Interviewer: Let's put both sequences down first. The target is the insertion element IS402-like domain-containing protein from Candidatus Roizmanbacteria, possibly one domain of it: MYDITKLVSKKVFEKLIKLLPTPKQQRRGRKRIGKKALLNGILQVLVNGVVWRKVTYCGCGYASCWRYFQELQRRGKLKLI
The starting binder, a nanobody: EVQLVESGGGLVQAGDSLRLSCTASGRTFSINFQAWFRQAPGKEREFVSVINWFVGRTDYADSVRGRFSISADSAKNTVYLQMNSLKPEDTAVYYCAVALAGLGSNRRRPSDYDHWGQGTQVTVSS

A model of the two together, with the target as the first chain:
């Protein structure tokens, strides 16, 4: 997984994991992608300014990170980051 | 759609200070970077300063580093540019710009920004 300490402190990362909502299930019966992988990808975008497609090594596909980001936006949760 | 409104420009003397404001409205929730650029007559737009909305990191052009300071008030969707020790060569139209999350690339080029304000004139007389 991309080294999160290059983006934020470990303390900040753990706090965000606790504060952010559980991701919505994308399909019935599919295993839910964990918040750690999704937040890893989102932080690559927000901190480093990379495009979504260049998010790598986060433990999931970039499209999943994009969808969770959109979910956080719709729920008004981007302020927590 | 995001709209940006700059304010705070004016005519000042060399050595004076000014504070510019840039207030964002509309669909502001995906703003990642907010920057100031300036354009003097007959010149290309040049980077002045940028702030990362989510982590608060800032960057400055060498010509203004130590004199200008960028800050943000997320409750008001407003970014400020504090301009101290102004010089005649700081005379320009100052533009606010935003880059949305996930669109990437270098944050110092005008082409890196998705939405722009109309600009506010700053004139520094000697």
């Amino acid at each position: 997984m991309y080294d999160i300490t290059k983006l934020v402190s470990k303390k900040v990362f753990e706090k965000l994991i606790k504060l952010l909502p559980t991701p919505k299930q994308q399909r019935r019966g599919r295993k839910r992608i964990g918040k750690k992988a999704l937040l890893n990808g989102i932080l690559q975008v927000l901190v480093n300014g990379v495009v979504w497609r260049k998010v790598t090594y986060c433990g999931c596909g970039y499209a999943s990170c994009w969808r969770y980001f959109q979910e956080l936006q719709r729920r008004g949760k981007l302020k927590l980051i | 759609e995001v709209q940006l409104v700059e304010s705070g420009g004016g005519l000042v003397q060399a050595g004076d200070s000014l504070r510019l404001s840039c207030t964002a409205s509309g669909r502001t929730f995906s703003i990642n970077f907010q920057a100031w650029f300036r354009q003097a007559p007959g010149k290309e737009r040049e980077f002045v300063s940028v702030i990362n909305w989510f982590v608060g990191r800032t960057d400055y052009a060498d010509s203004v580093r130590g004199r200008f300071s960028i800050s943000a008030d997320s409750a008001k969707n407003t970014v400020y540019l504090q301009m101290n020790s102004l010089k005649p060569e700081d005379t320009a139209v100052y533009y606010c710009a935003v880059a949305l999350a996930g669109l990437g690339s270098n944050r110092r080029r005008p082409s890196d920004y998705d939405h722009w304000g109309q600009g506010t004139q700053v004139t520094v007389s000697s």
Where does the nanobody sit?

Designer: On a mostly greasy patch. The target's helices supply Leu43, Leu46, Val47, Trp52, Phe69 and Leu78, a loop adds Gly49, Val50 and Val51, and Gln73 and Lys54 bring polarity and charge. From the binder, CDR1 places Phe29 against Gln73, Phe33 against Gly49, and Asn32 on Leu46, with a hydrogen bond to that residue's backbone. In CDR2, Asn52 also hydrogen-bonds the Leu46 backbone, while Phe54 covers Leu46 and Ile81. In CDR3, Ala101 touches Phe69 and Gly102 shares a backbone-to-backbone hydrogen bond with Trp52. Numbers simply count along each chain, not by an antibody scheme.

Interviewer: How should I read the outcomes?

Designer: The structures and the binding changes are a computational model's predictions; nobody has observed them. Each variant is compared with the reference, the best design so far. One that scores above it becomes the new reference; otherwise the reference stays.

Interviewer: The first variant combines Phe29→Asp, Val55→Asp and Ala101→Ile. How does it do?

Designer: It scores far below the reference, and the model can't settle on how it binds. Phe29 had rested on the target's Gln73, Ala101 on Phe69, and Val55 had only grazed Val47. A charged Asp55 beside greasy Val47 is a plausible problem, but three mutations together can't be separated.

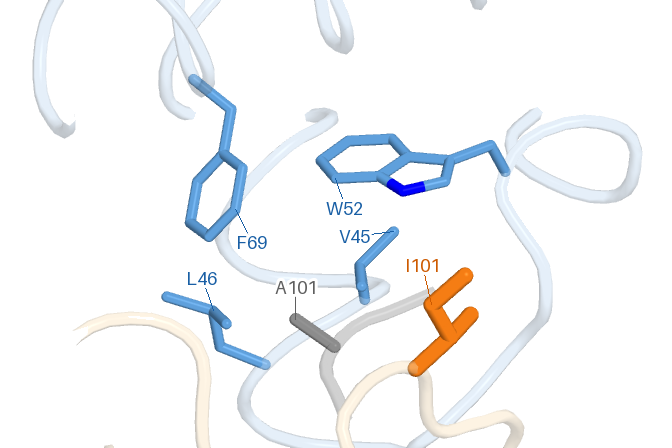
Ala101→Ile in close-up, old side chain gray, new one orange, target residues Val45, Leu46, Trp52 and Phe69 blue; the variant is laid onto the earlier design's pose. In every panel, a dashed line is a polar contact in that particular model; the text follows the consensus of the predictions, so the two can differ.

Interviewer: Next, Arg57→Asn in CDR2 with Gly104→Asn in CDR3?

Designer: The pair is predicted to be strongly deleterious, again without a trustworthy pose. Arg57 had made light contact with the target's Lys6, Leu7 and Val47, and Gly104 with Gly49, Val50 and Val51. Asn104 brings bulk and polarity to a greasy loop, which may hurt, though either mutation could be to blame.

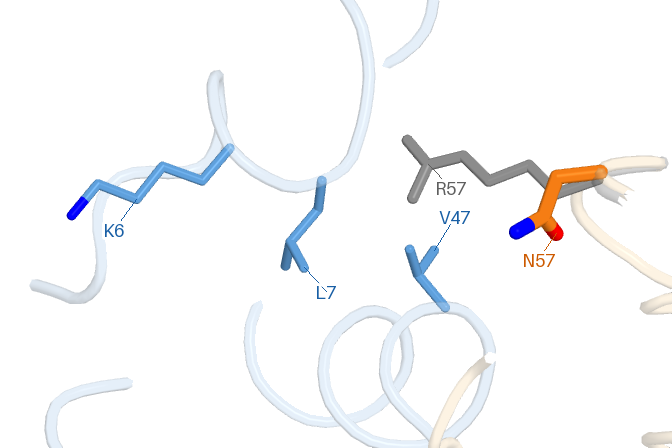
Arg57→Asn near the target's Lys6, Leu7 and Val47, laid onto the earlier design's pose.

Interviewer: Phe33→Arg, on its own?

Designer: Harmful, according to the model: it scores below the reference. Phe33 lies against the target's Gly49, and with arginine there the placement becomes unreliable. The likely reason is that a long, charged side chain is a poor substitute for a flat aromatic one at this spot.

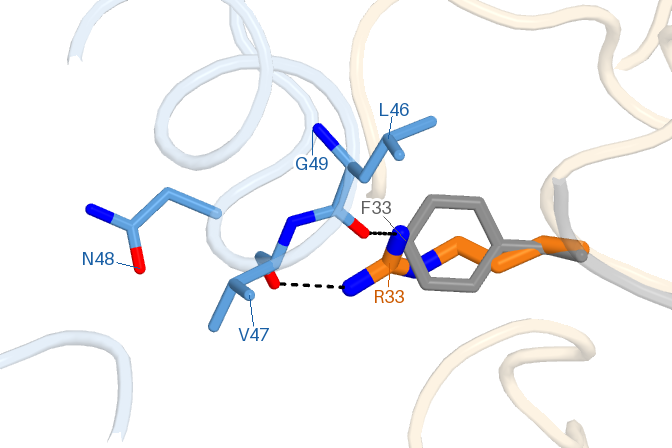
Phe33→Arg beside the target's Leu46, Val47, Asn48 and Gly49.

Interviewer: And Ser30→Asp with Phe33→Glu?

Designer: Binding is predicted to weaken greatly. Ser30 had only brushed the target's Phe69 and Gln73, while Phe33 covered Gly49; neither new residue is placed with confidence. Two added negative charges on a largely greasy surface probably cost something, but the pair doesn't say which costs more.

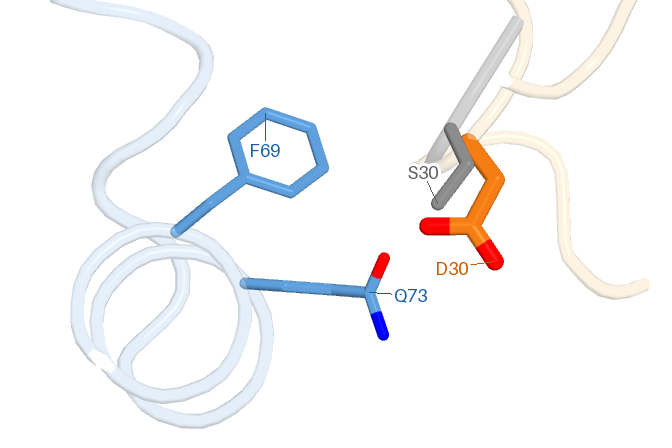
Ser30→Asp near the target's Phe69 and Gln73, laid onto the earlier design's pose.

Interviewer: What about Phe29→Asp by itself?

Designer: It scores above the reference and replaces it. Phe29 only rested on the target's Gln73; Asp29 hydrogen-bonds that glutamine and touches Leu78 as well. Elsewhere, the binder's Arg107 gains a hydrogen bond to the backbone of Asn48. A polar partner for a polar glutamine is the simplest explanation.

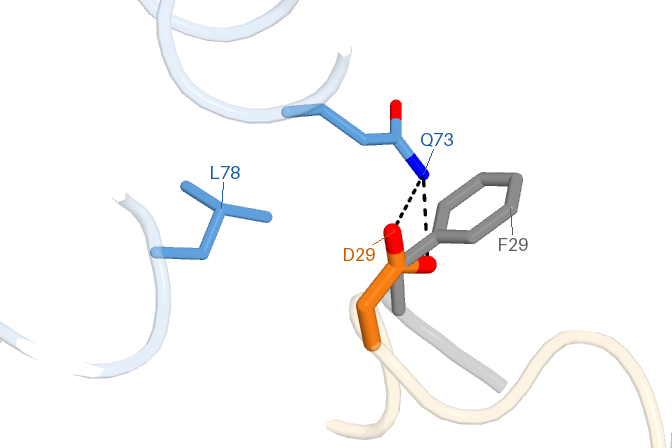
Phe29→Asp with the target's Gln73 and Leu78.

Interviewer: With Asp29 in the reference, try Asp29→Thr, Ser30→Val and Gly102→Arg.

Designer: The modelled interaction gets much weaker, and the pose is lost. Asp29 had its hydrogen bond to Gln73, Ser30 lay on Phe69, and Gly102 ran lightly along the target's Val45, Val50, Val51 and Trp52. Putting a large, charged arginine in place of glycine among those greasy residues is a likely fault, though not an isolated one.

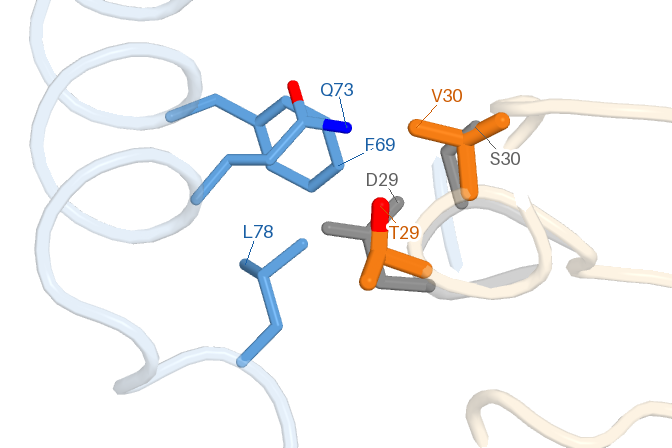
Asp29→Thr and Ser30→Val near the target's Phe69, Gln73 and Leu78, laid onto the earlier design's pose.

Interviewer: Ser30→Asn, paired with Asp114→His?

Designer: This variant scores above the reference, so both mutations are carried forward. Asn30 keeps the contact with the target's Phe69 that Ser30 had. Residue 114, late in CDR3, has no lasting contact before or after. Gly102 regains its backbone-to-backbone hydrogen bond with Trp52, but the contacts don't show which mutation helps.

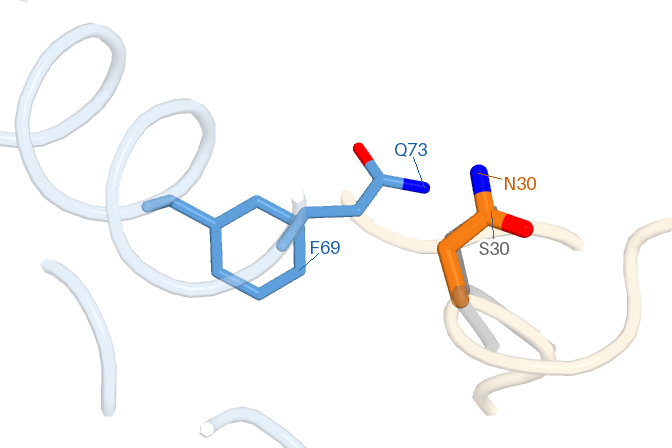
Ser30→Asn with the target's Phe69 and Gln73.

Interviewer: Now Phe54→Glu, Val55→Ile and Gly102→Ala.

Designer: Predicted to be severely harmful, with no dependable pose. Phe54 had covered the target's Leu46 and Ile81, Val55 had touched Val47, and Gly102 had held its hydrogen bond with Trp52. Trading a greasy aromatic for a negative charge at 54 looks the most costly on chemical grounds, but that is a guess within a triple.

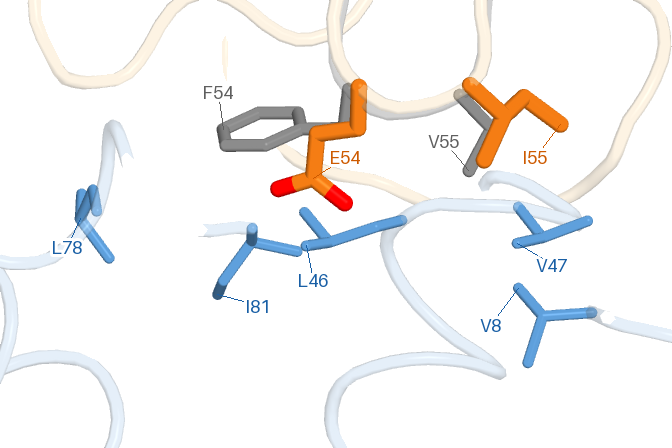
Phe54→Glu and Val55→Ile near the target's Val8, Leu46, Val47, Leu78 and Ile81, laid onto the earlier design's pose.

Interviewer: Gln34→Arg with Arg57→Lys?

Designer: Binding is predicted to strengthen, and the reference takes on both. Residue 34 doesn't touch the target in either form. Arg57 gives up a hydrogen bond to the backbone of Leu7, and Lys57 makes no lasting contact. The gains are elsewhere: Asn30 reaches Gln73, Asn52 hydrogen-bonds the backbone of Val47, and Ala101's backbone hydrogen-bonds Trp52, while Ser105 loses a backbone bond with Gly49. Overall, a small resettling of the binder seems to outweigh the losses.

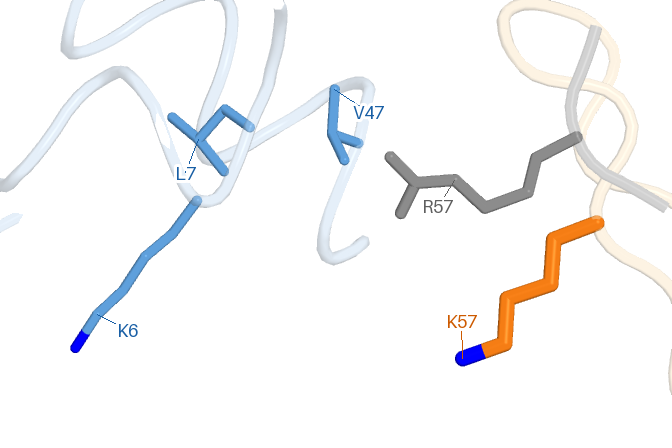
Arg57→Lys near the target's Lys6, Leu7 and Val47.

Interviewer: Then Asn32→Leu, Gly104→Ala and Ser105→Asp.

Designer: The triple scores above the reference and becomes the new one. Leu32 loses the hydrogen bond to the backbone of the target's Leu46 but still lies against that residue. Ala104 keeps a light touch on Gly49 and Val51. Asp105 now rests on Val51 and forms a salt bridge with Lys54, where Ser105 made only slight contact. Phe54 also spreads onto Leu43 and Val47, though Asn52 loses its bond to Val47. The new pairing of opposite charges is a likely contributor, not a proven one.

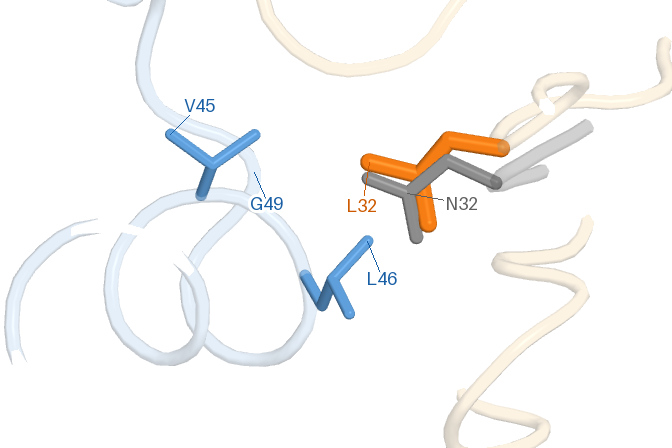
Asn32→Leu with the target's Val45, Leu46 and Gly49.

Interviewer: Suppose Asp29→Phe puts the original residue back?

Designer: It is predicted to be deleterious, scoring below the reference. Phe29 still touches the target's Leu78 but loses Gln73 entirely, hydrogen bond included. That fits the earlier single mutation in the other direction: phenylalanine can't offer Gln73 the side-chain hydrogen bond that aspartate can.

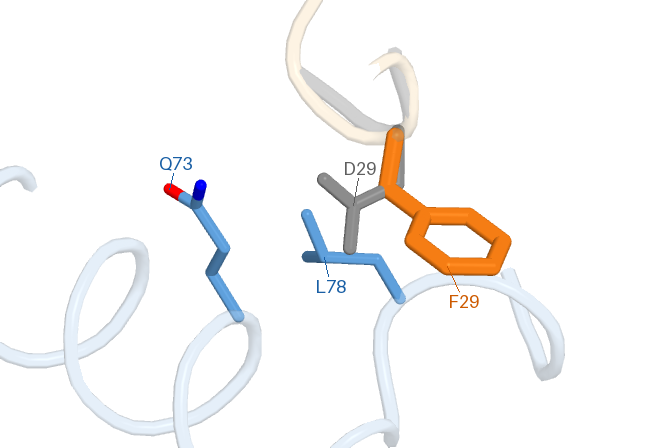
Asp29→Phe with the target's Gln73 and Leu78.

Interviewer: Asn30→Tyr?

Designer: The modelled interaction gets weaker. Tyr30 touches the same two target residues as Asn30, Phe69 and Gln73, so the listed contacts don't explain the drop. The extra bulk may fit less comfortably.

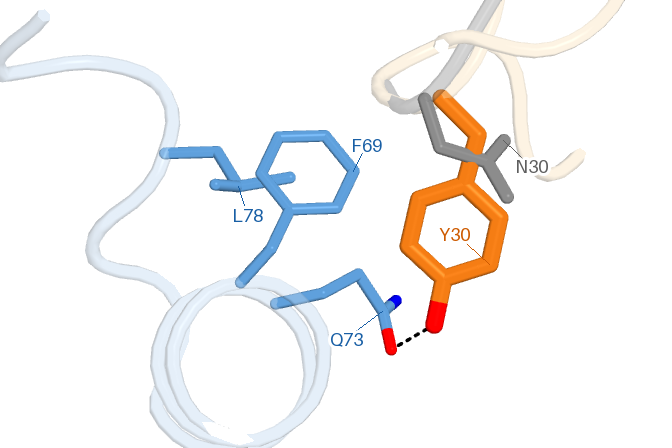
Asn30→Tyr with the target's Phe69, Gln73 and Leu78.

Interviewer: Ala101→Gly together with Arg107→Ser?

Designer: Far below the reference, and the model loses confidence in the pose. Ala101 had touched the target's Phe69 and used its backbone to hydrogen-bond Trp52; Arg107 had lightly met Asn48 and Gly49. Glycine removes the methyl group that faces Phe69, which may matter, but the loss of Arg107 is mixed in.

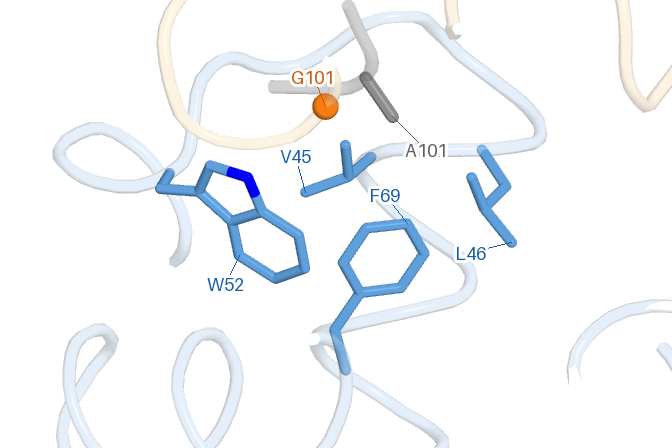
Ala101→Gly near the target's Val45, Leu46, Trp52 and Phe69.

Interviewer: Gly102→Tyr and Ala104→Val?

Designer: Predicted to be highly deleterious, with neither residue placed reliably. Gly102 had its backbone-to-backbone hydrogen bond with Trp52, and Ala104 a slight contact with Gly49 and Val51. Both mutations add bulk where the loop runs close to the target, so crowding is a reasonable suspicion, with the blame unassigned.

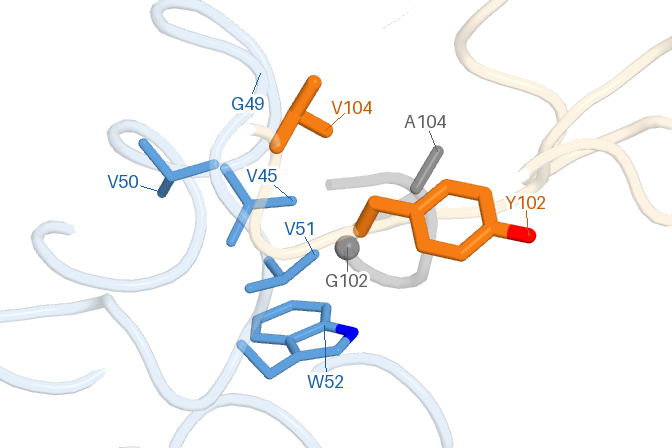
Gly102→Tyr and Ala104→Val near the target's Val45, Gly49, Val50, Val51 and Trp52, laid onto the earlier design's pose.

Interviewer: Phe33→Leu, Phe54→Arg and Asp105→Pro?

Designer: Binding is predicted to weaken severely, and no clear pose remains. Phe33 had covered Gly49, Phe54 had spanned the target's Leu43, Leu46, Val47 and Ile81, and Asp105 had paired with Lys54. Proline can't form that salt bridge and arginine is a poor match for the greasy patch, so the harm may have more than one source.

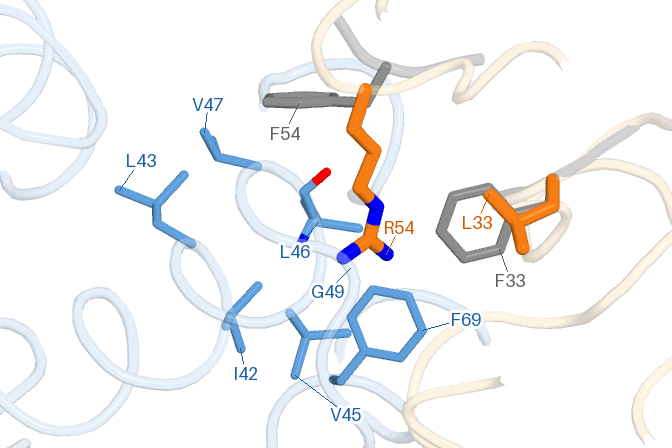
Phe54→Arg and Phe33→Leu near the target's Ile42, Leu43, Val45, Leu46, Val47, Gly49 and Phe69, laid onto the earlier design's pose.

Interviewer: Ala104→Gly, Asp105→Phe and Asp112→Pro?

Designer: This one also scores far below the reference, without a convincing pose. Asp105 had rested on Val51 and paired with the target's Lys54, and an uncharged phenylalanine can't keep that salt bridge. Ala104 had made only light contact and Asp112 none that lasted, yet their share in the loss stays unknown.

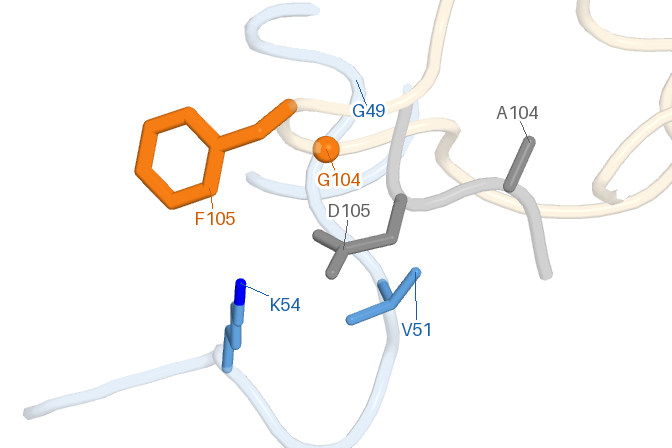
Asp105→Phe and Ala104→Gly near the target's Gly49, Val51 and Lys54, laid onto the earlier design's pose.

Interviewer: Ala101→Pro alone?

Designer: Very harmful by prediction, although the local contacts look good. Pro101 keeps Phe69 and the backbone hydrogen bond to Trp52 and adds Leu46, and Arg107 gains a bond to the backbone of Gly49. But Asp29, over in CDR1, loses both Gln73 and Leu78. Losing that anchor may be part of the cost; the contacts don't fully account for so large a drop.

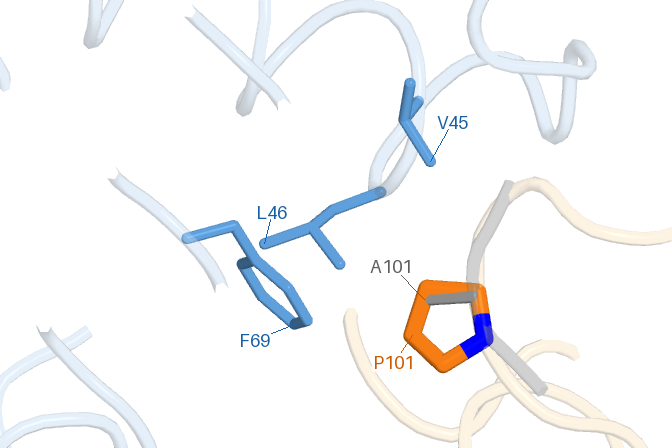
Ala101→Pro with the target's Val45, Leu46 and Phe69.

Interviewer: Asn30→Ser?

Designer: Essentially neutral: it scores about level with the reference, which stays as it is. Ser30 still touches the target's Phe69 and exchanges its packing against Gln73 for a hydrogen bond with it. Both are small polar side chains, which probably explains why the swap matters so little.

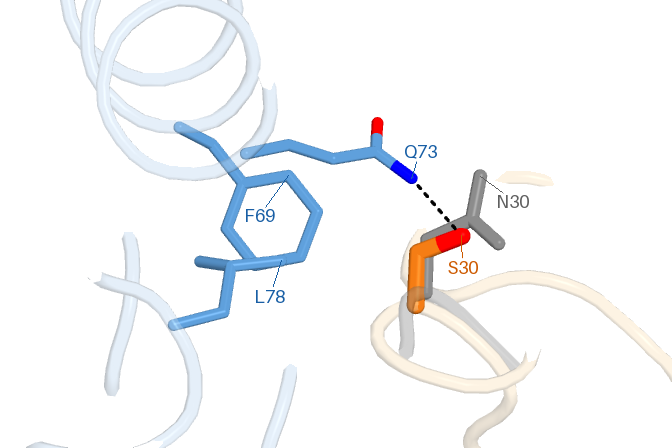
Asn30→Ser with the target's Phe69, Gln73 and Leu78.

Interviewer: And Asp29→Gln, Phe33→Leu and Ala101→Ser?

Designer: Far below the reference. Gln29 keeps Leu78 but loses the target's Gln73, and Leu33 has no lasting hold on Gly49, where Phe33 had one. Ser101 retains both of Ala101's contacts, with Phe69 and Trp52. The lost contacts at 29 and 33 are the likelier causes, though the triple can't confirm it.

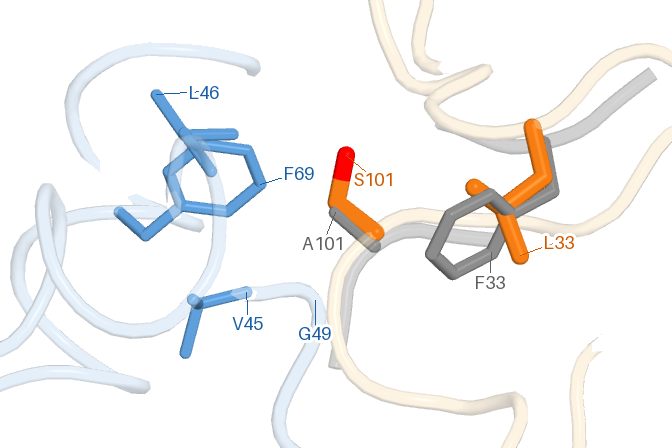
Ala101→Ser and Phe33→Leu near the target's Val45, Leu46, Gly49 and Phe69.

Interviewer: So which design ends up on top?

Designer: The reference set by the Asn32→Leu, Gly104→Ala and Ser105→Asp variant. It also carries Phe29→Asp, Ser30→Asn, Gln34→Arg, Arg57→Lys and Asp114→His, and it is predicted to bind far better than the start, with a confident modelled interface.
Its sequence: EVQLVESGGGLVQAGDSLRLSCTASGRTDNILFRAWFRQAPGKEREFVSVINWFVGKTDYADSVRGRFSISADSAKNTVYLQMNSLKPEDTAVYYCAVALAGLADNRRRPSDYHHWGQGTQVTVSS

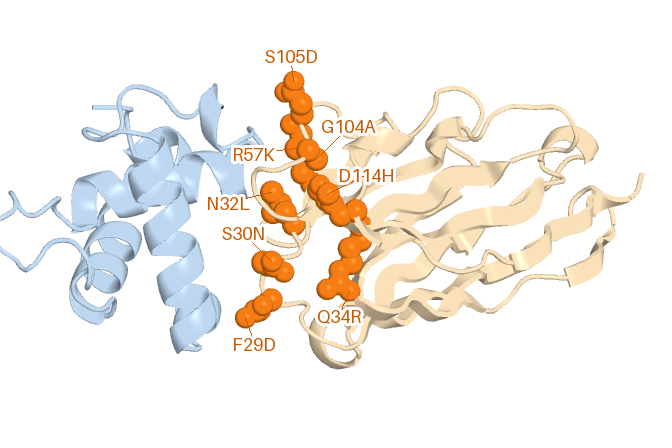
The whole final complex, target pale blue and binder pale orange, with side chains that differ from the start as orange spheres.

Interviewer: What does this target want from a binder?

Designer: The predictions favor a greasy core with a few well-placed polar contacts. The clearest lesson is at 29: aspartate beats phenylalanine in both directions, alongside a hydrogen bond to Gln73. Threonine and glutamine appear there only in failing triples. At 30, small and polar works: asparagine and serine are nearly equal, and tyrosine is worse.

Phenylalanine looks right at 33, against Gly49. Arginine alone is harmful, and glutamate and leucine occur only in variants that fail. Phe54, over Leu43, Leu46, Val47 and Ile81, also seems worth keeping greasy, since both charged replacements sit in failing combinations. Leu32 suits its place on Leu46, but it arrived with two other mutations.

Interviewer: And CDR3?

Designer: Keep alanine at 101: proline alone is very harmful, while isoleucine, glycine and serine fail in company. Keep glycine at 102, where alanine, arginine and tyrosine all appear in failing combinations. At 104, stay small; glycine and alanine both occur in good designs, while asparagine and valine occur only in poor ones. Aspartate at 105 is favored for its salt bridge with Lys54, with the caution that it was never tested alone.

Asn52, bonded to the backbone of Leu46, and Leu103, against Trp66, belong to the final interface too, but neither was ever varied. What to avoid, then, is charge facing the greasy patch, bulk in the tight part of CDR3, and any change at 101 that costs Asp29 its hold on Gln73.